# Side-chain chemistry at a nanobody interface with a bacterial aldo/keto reductase

A largely helical surface that mixes carboxylates, amides and arginines with scattered hydrophobic side chains poses a difficult problem for a binder. Polar groups that give up water need new partners, while nonpolar patches must be covered without crowding their neighbours. The site studied here, on a bacterial aldo/keto reductase, was such a surface, and the binder was a nanobody.

Target sequence: MRSYFIPIFGYLIARRIDSLQPPYSLFWRQVEQDAMPFCVEQNISIIAYSSLAQGLLTGKFGPEHKFQEGDHRSKNKLFNGDNYQRAQQALAQLRPIADRHQCTLAQLSLAWLMSQPQTNAIAGFRNSAQAIDNAQAVEVKLSADELQDIDQIGRLVTDHLDDNPVMWDL

Starting nanobody: QVQLVETGGGLVQPGGSLKLSCAASGSTSSIGVMGWYRQAPGKQRELVATMLSGDRTLSEDSVKGRFTISRDNAKNTVYLQMNSLKPEDTAVYYCNAQGRDALWLRYWGQGTQVTVSS

Folding the sequences together gives this model.
Amino acid sequence: MRSYFIPIFGYLIARRIDSLQPPYSLFWRQVEQDAMPFCVEQNISIIAYSSLAQGLLTGKFGPEHKFQEGDHRSKNKLFNGDNYQRAQQALAQLRPIADRHQCTLAQLSLAWLMSQPQTNAIAGFRNSAQAIDNAQAVEVKLSADELQDIDQIGRLVTDHLDDNPVMWDL
Amino acid sequence: QVQLVETGGGLVQPGGSLKLSCAASGSTSSIGVMGWYRQAPGKQRELVATMLSGDRTLSEDSVKGRFTISRDNAKNTVYLQMNSLKPEDTAVYYCNAQGRDALWLRYWGQGTQVTVSS
Repeated sequence: MRSYFIPIFGYLIARRIDSLQPPYSLFWRQVEQDAMPFCVEQNISIIAYSSLAQGLLTGKFGPEHKFQEGDHRSKNKLFNGDNYQRAQQALAQLRPIADRHQCTLAQLSLAWLMSQPQTNAIAGFRNSAQAIDNAQAVEVKLSADELQDIDQIGRLVTDHLDDNPVMWDL
Repeated sequence: QVQLVETGGGLVQPGGSLKLSCAASGSTSSIGVMGWYRQAPGKQRELVATMLSGDRTLSEDSVKGRFTISRDNAKNTVYLQMNSLKPEDTAVYYCNAQGRDALWLRYWGQGTQVTVSS
């Protein structure tokens, strides 16, 4: 399995870089360390992929969900062990905020992500119903307090991840 | 230019209590919420408790019911009341502040040692 991270320094040397396409979501925020400050300074767009953390941020997988053998998500650090349980705790804390806005967890997570500097989400959705649901995320208007709360809730997960920018245990 | 200074660490016996304080100074208008992290020897830094909006709080499950985070906005200070301390609570405790508008910016104090041993 190939890494989804490309060394940021290689792109920084290329003087014609207009955008970066890193993995970026509420549960995976490595781009914020060095790349995002540089992108802000240089007016480089961040085009986030895996913006729903391989579906984890939709809330569709419960605490006791078992992934079938061969499912690539079983190799994702977020879906294994304590990280998965922390993700479930975070999702439970996000749900009242989503309920207040009458939106889905997916919509809430995308709205937070699009509020980050220079950041756009990749629309990797496969059907019209999902595309409509994700497009409606732009209509979710989060207050400054809500953005801070969502950020802190996400850190229940991200502050326990290692510093390795590779999302997969290969 | 934000500086965070922790105080209140020390040596306590199991079952004892400590209250940590963290005062922010400098450009404090750029600070959003503040919280507490800890790092035990050989382990990664982990969240202990943090303030949320509206005086709500978020705590790691292992400290719920024993640790209480609170704030004094007039003093730009956050506190951690630590009760029923256990040897596994031994760590360096760090104050953290998040940027108000730049949520990815995080400020850290130098840490204060808490040691729980008989």

All structures and binding changes described here came from computational prediction, and none was observed experimentally. Residues are numbered sequentially along each chain, not by an antibody scheme. Mutations were always in the nanobody, and each mutant was built on and compared with the baseline, the best design up to that point.

## 1. V33F/A102L

This pair was predicted to be helpful. In CDR1, Val33 had rested against the target's Gln152, whereas Phe33 lay against Gln148 and Asp149 and made a backbone hydrogen bond with Gln148. In CDR3, Ala102 had no lasting contact, and Leu102 only grazed the target's Pro117.

The binder's Gln98 and Leu103 also gained packing against Gln148, although its Thr50 lost a hydrogen bond to Gln152 and its Leu58 drew away from Gln93 and Ile153. Fuller coverage of Gln148 may have outweighed these losses, but neither mutation could be credited alone. Both entered the baseline.

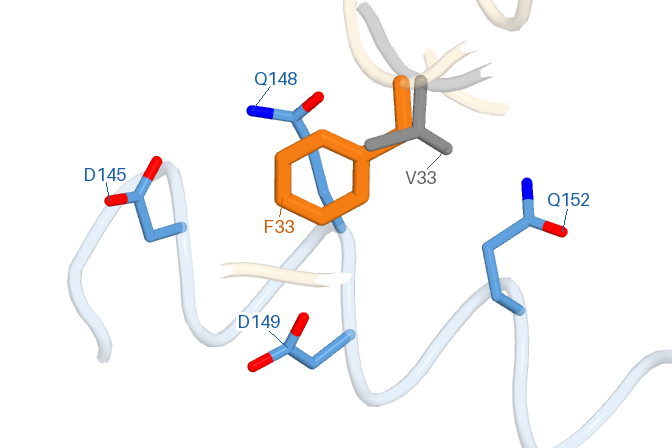
V33F beside the target's Gln148, Asp149 and Gln152, with the old side chain in gray, the new one in orange and target residues in blue. Throughout, dashed lines are the polar contacts of just the one model drawn; the discussion ignores those that don't recur across predictions.

## 2. R56Y

R56Y was predicted to be very harmful. Arg56 in CDR2 had formed a salt bridge with the target's Asp149, and with tyrosine in its place the complex could not be modelled reliably. A neutral phenol can donate a hydrogen bond but cannot balance a carboxylate's charge, which probably accounted for the loss. Arg56 was retained.

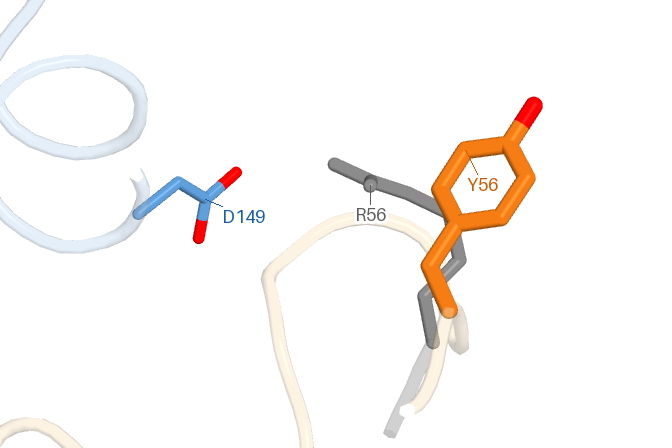
R56Y shown with the target's Asp149.

## 3. F33N

Replacing the phenylalanine with asparagine was predicted to be helpful. Asn33 kept the backbone hydrogen bond with the target's Gln148 and traded the ring's packing for a hydrogen bond to Asp149. The binder's Leu58 regained contact with Ile153, and its Gln98 bonded to the Gln148 backbone. A small amide seemed to suit these polar neighbours better than an aromatic ring, and Asn33 joined the baseline.

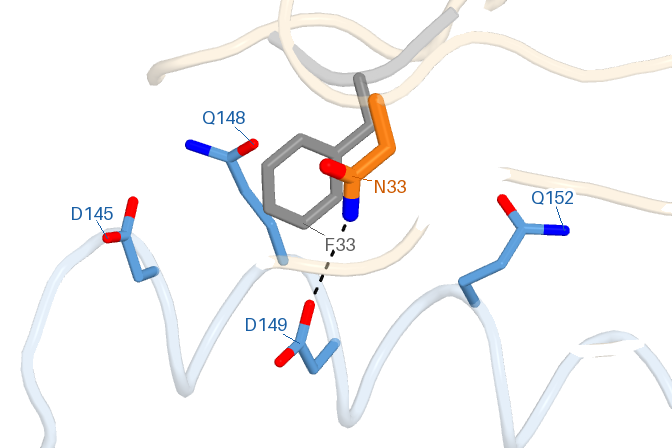
F33N near the target's Asp145, Gln148, Asp149 and Gln152.

## 4. R106Q

Glutamine at position 106 was predicted to be strongly harmful. Arg106 in CDR3 had lain against the target's Arg155, despite their like charges, while forming a salt bridge with Asp159. The mutant had no dependable binding mode, which suggested that the arginine's packing and ion pairing were worth more than relief from the repulsion. The baseline was unchanged.

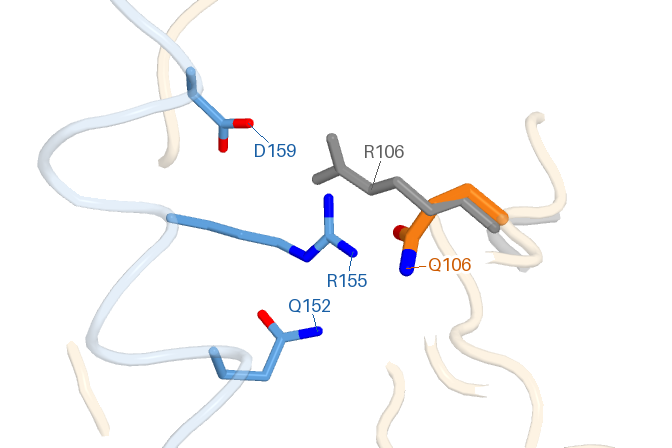
R106Q with the target's Gln152, Arg155 and Asp159.

## 5. G32L

G32L was predicted to be severely harmful and was discarded. Gly32 in CDR1 had only brushed the target's Gln148, yet the leucine mutant could not be placed on the target with any certainty. So light a contact did not explain the result. Leucine may have lacked room, or the loop may have needed a backbone conformation that favors glycine.

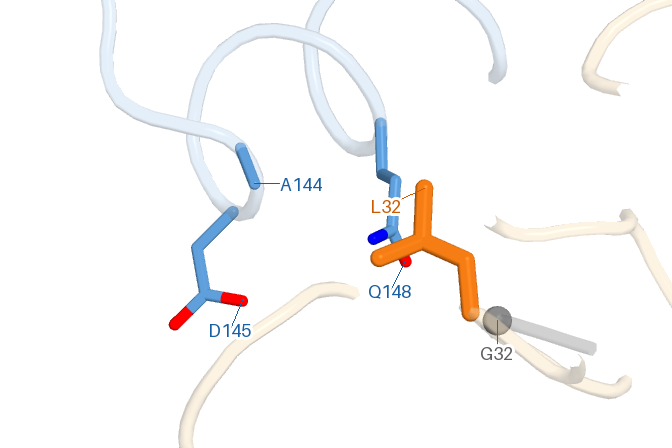
G32L laid onto the earlier design's pose, near the target's Ala144, Asp145 and Gln148.

## 6. L103P/R106H

Together, these mutations were predicted to be very harmful. The binder's Leu103 had packed against Leu147, Gln148 and Asp151 and made a backbone hydrogen bond with Arg155, while its Arg106 had paired with Asp159. No trustworthy complex emerged for the mutant. Proline constrains the backbone and lacks an amide hydrogen, and histidine is short and mostly neutral, so either could have been responsible. Neither was kept.

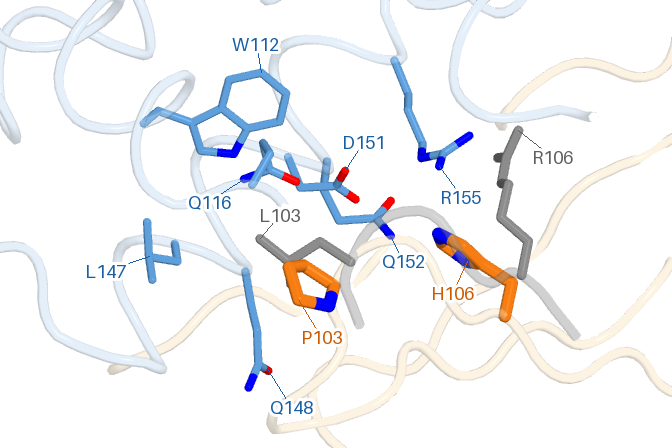
L103P/R106H with target residues including Leu147, Gln148, Asp151 and Arg155.

## 7. W104Y

The exchange of one aromatic residue for another was predicted to be helpful. Tyr104 in CDR3 covered the same target residues as Trp104 had: Glu32, Met36, Pro37 and Pro117. Elsewhere, the binder's Asn33 lost its backbone hydrogen bond with Gln148, so the contacts offered no clear reason for the gain. A smaller ring with a hydroxyl may simply have fitted this partly polar patch better. Tyr104 was carried forward.

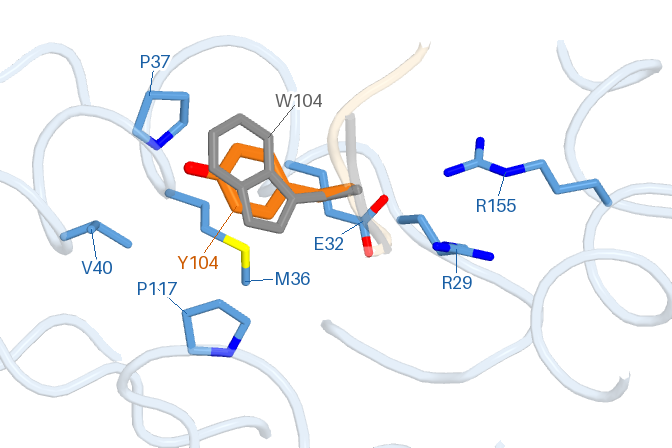
W104Y among target residues including Glu32, Met36, Pro37 and Pro117.

## 8. T50D/R100N

This combination was predicted to be strongly harmful, leaving the baseline as it was. The binder's Thr50 had been in marginal contact with the target's Gln152, and its Arg100 with Gln148, but the mutant's position on the target was uncertain. Both mutations made the binder more negative, which might have been unfavorable opposite an aspartate-rich helix. Their separate effects remained unknown.

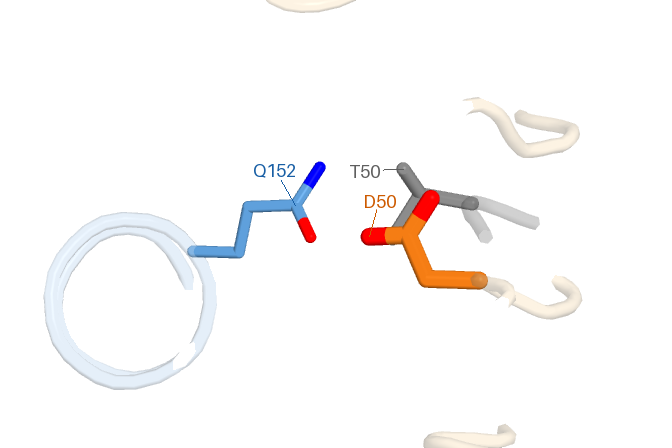
T50D shown with the target's Gln152.

## 9. L103R/Y104R

Two arginines in CDR3 were predicted to be harmful. Leu103 had nestled against the target's Trp112, Leu147, Gln148 and Asp151, but Arg103 made no persistent contact. Arg104 left the patch that tyrosine had covered and lay against Asp151.

The binder's Arg56 also exchanged its salt bridge with Asp149 for a hydrogen bond to Gln93, and its Tyr37 lost packing against Asp159. New contacts from Asn33 and Leu52 evidently did not compensate. Charged side chains appeared to be poor substitutes for hydrophobic packing, even near acidic residues, and the pair was rejected.

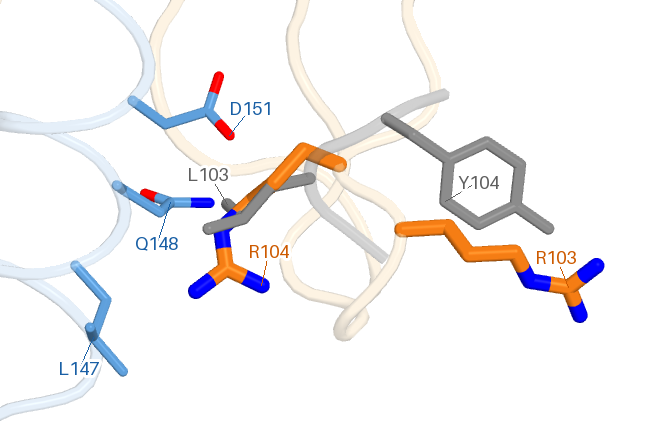
L103R/Y104R, with the old binder laid onto the new pose, near the target's Leu147, Gln148 and Asp151.

## 10. L102F/R106L

The prediction for this pair was that it would be very harmful. Phe102 packed against the target's Pro117, which Leu102 had only skimmed. Leu106 still lay against Arg155 and removed the like-charge repulsion, but it could not form the salt bridge with Asp159. The binder's Gln98 also lost its hold on Gln148. In view of R106Q, the missing salt bridge was the likelier cause, although Phe102 was not tested alone. Both mutations were dropped.

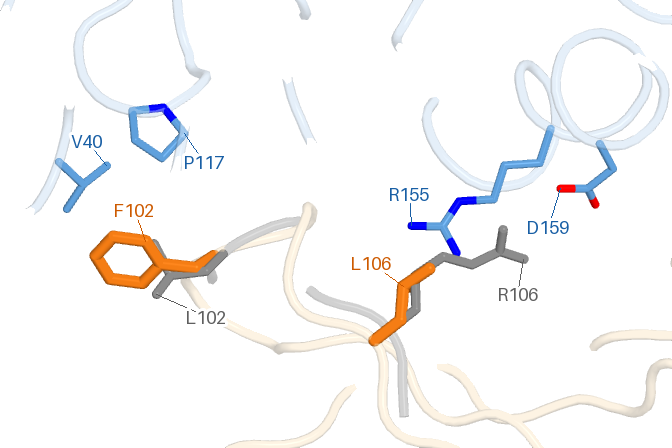
L102F/R106L with the target's Val40, Pro117, Arg155 and Asp159.

## 11. S53R/R100L

S53R/R100L was predicted to be severely harmful and was not adopted. Ser53 in CDR2 had sat against the target's Asp145 and made both side-chain and backbone hydrogen bonds with Asp149, whereas Arg100 had made only a glancing contact with Gln148. Modelling gave no credible arrangement for the mutant. Arginine may have been too long to replace serine despite its complementary charge, though the change at position 100 could also have contributed.

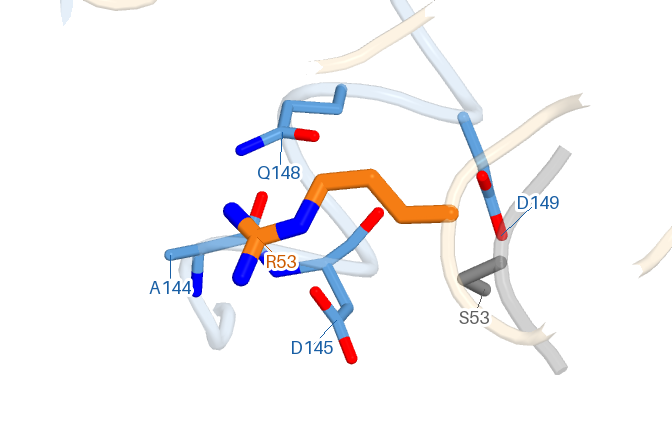
S53R laid onto the earlier design's pose, near the target's Asp145, Gln148 and Asp149.

## 12. R106K

Lysine at position 106 was predicted to be harmful. Like arginine, it packed against the target's Arg155 and formed a salt bridge with Asp159, but the binder's Gln98 lost its hydrogen bond to the Gln148 backbone. The penalty was smaller than with glutamine, suggesting that positive charge supplied much of what this position needed. The flat guanidinium group, with its additional hydrogen-bond donors, may have supplied the rest. Arg106 stayed.

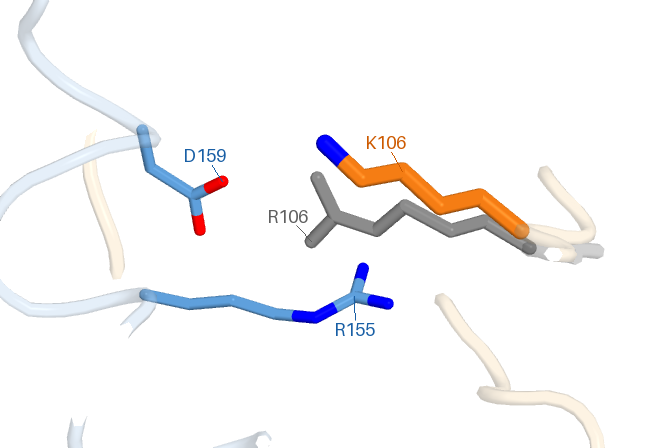
R106K beside the target's Arg155 and Asp159.

## 13. L103W

Enlarging Leu103 to tryptophan was predicted to be strongly harmful. Trp103 packed against and hydrogen-bonded to the target's Gln116, giving up leucine's contacts with Trp112, Leu147, Gln148 and Asp151 and its backbone bond with Arg155. Within the binder, Arg56 came close to the like-charged Arg100, and Gln98 again lost its bond to the target's backbone. The indole was probably too large for the space that leucine filled, and leucine was retained.

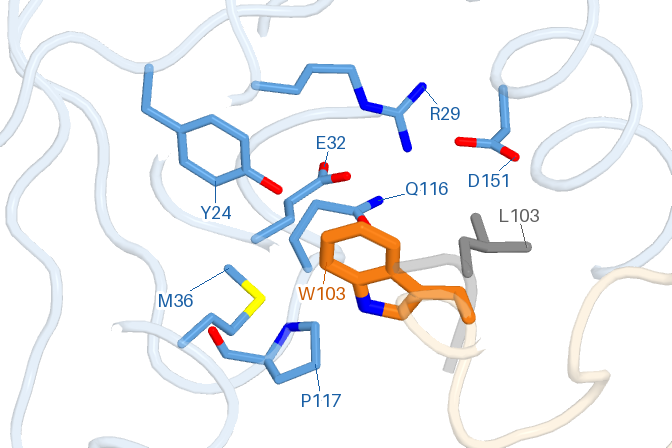
L103W among target residues including Met36, Gln116, Pro117 and Asp151.

## 14. S53Q/R100K

These two mutations were predicted to be very harmful and were set aside. Gln53 kept the packing against the target's Asp145 and the backbone bond with Asp149, but its side chain now lay against Asp149 and hydrogen-bonded to Gln148 instead. Lys100 touched Gln148 as lightly as arginine had, and the binder's Asn33 picked up a bond to Asp149. Loss of the short serine-to-carboxylate hydrogen bond was a plausible cause, but position 53 was never changed without position 100.

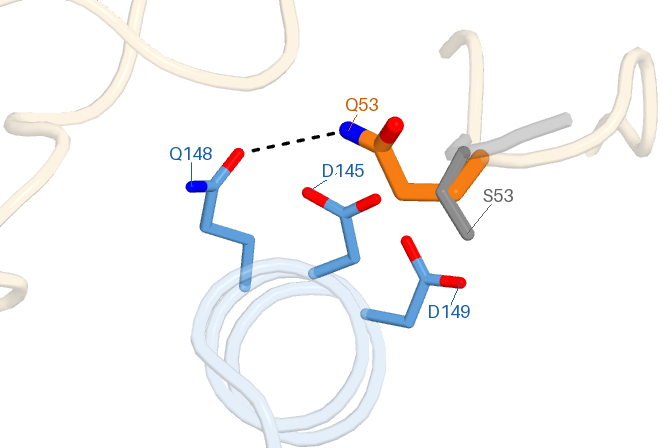
S53Q with the target's Asp145, Gln148 and Asp149.

## 15. Y104N

Y104N was predicted to be harmful. Asn104 hydrogen-bonded to the target's Gln116 but no longer covered Glu32, Met36, Pro37 and Pro117. Although the binder's Asn33 and Leu52 gained contacts, its Arg56 lost the salt bridge with Asp149, and Tyr37 and Gln98 also lost interactions. An aromatic ring at position 104 therefore seemed to help seat the whole interface, and tyrosine was kept.

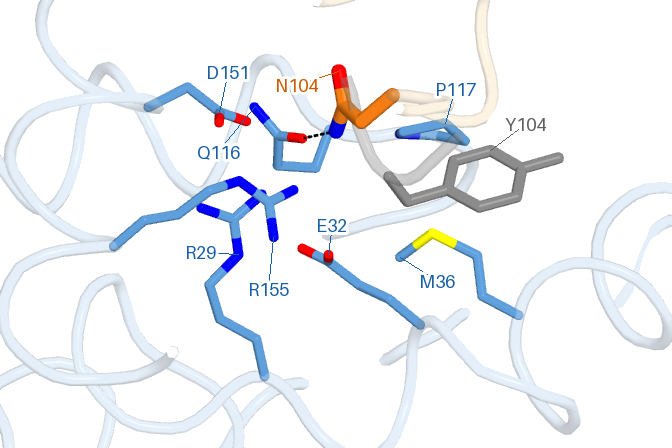
Y104N near target residues including Glu32, Met36, Gln116 and Pro117.

## What the predictions favored at this site

The best design was mutant 7, which carried V33N/A102L/W104Y relative to the start. It was predicted to bind far better than the starting nanobody, with a confidently modelled interface.

Final nanobody: QVQLVETGGGLVQPGGSLKLSCAASGSTSSIGNMGWYRQAPGKQRELVATMLSGDRTLSEDSVKGRFTISRDNAKNTVYLQMNSLKPEDTAVYYCNAQGRDLLYLRYWGQGTQVTVSS

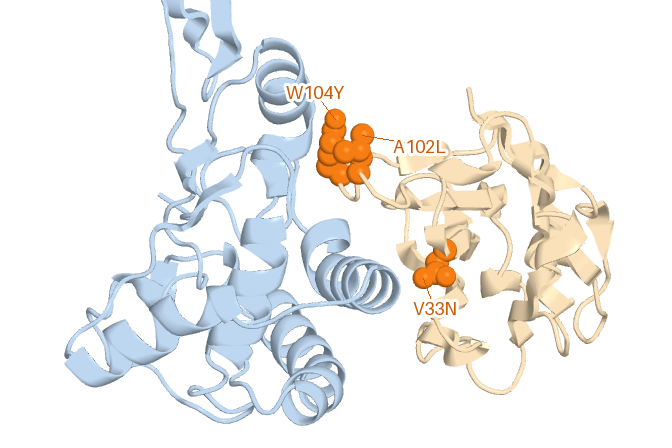
The whole final complex, with the target in pale blue, the binder in pale orange and side chains that differ from the start as orange spheres.

The predictions favored a binder that met the target's aspartates with well-placed partners. Arg56 and Ser53 engaged Asp149, Arg106 and Tyr37 engaged Asp159, and Gln98 bonded to Asp151 and the Gln148 backbone. Asparagine was preferred to phenylalanine at position 33, although its contacts did not persist in the final model.

Around these polar contacts, the predictions favored packing by side chains of the right size: leucine at 103 against the target's Trp112 and Leu147, and an aromatic ring at 104, preferably tyrosine, over Met36, Pro37 and Pro117. The binder's Leu52 and Leu58 covered the helix from Asp149 to Leu156, though neither was varied.

The changes to avoid, according to the predictions, were replacing Arg56 or Arg106, adding bulk at 32 or 103, and removing the ring at 104. On the weaker evidence of paired mutations, they also argued against lengthening Ser53, replacing Arg100, or placing an acid at 50 or a charge at 103.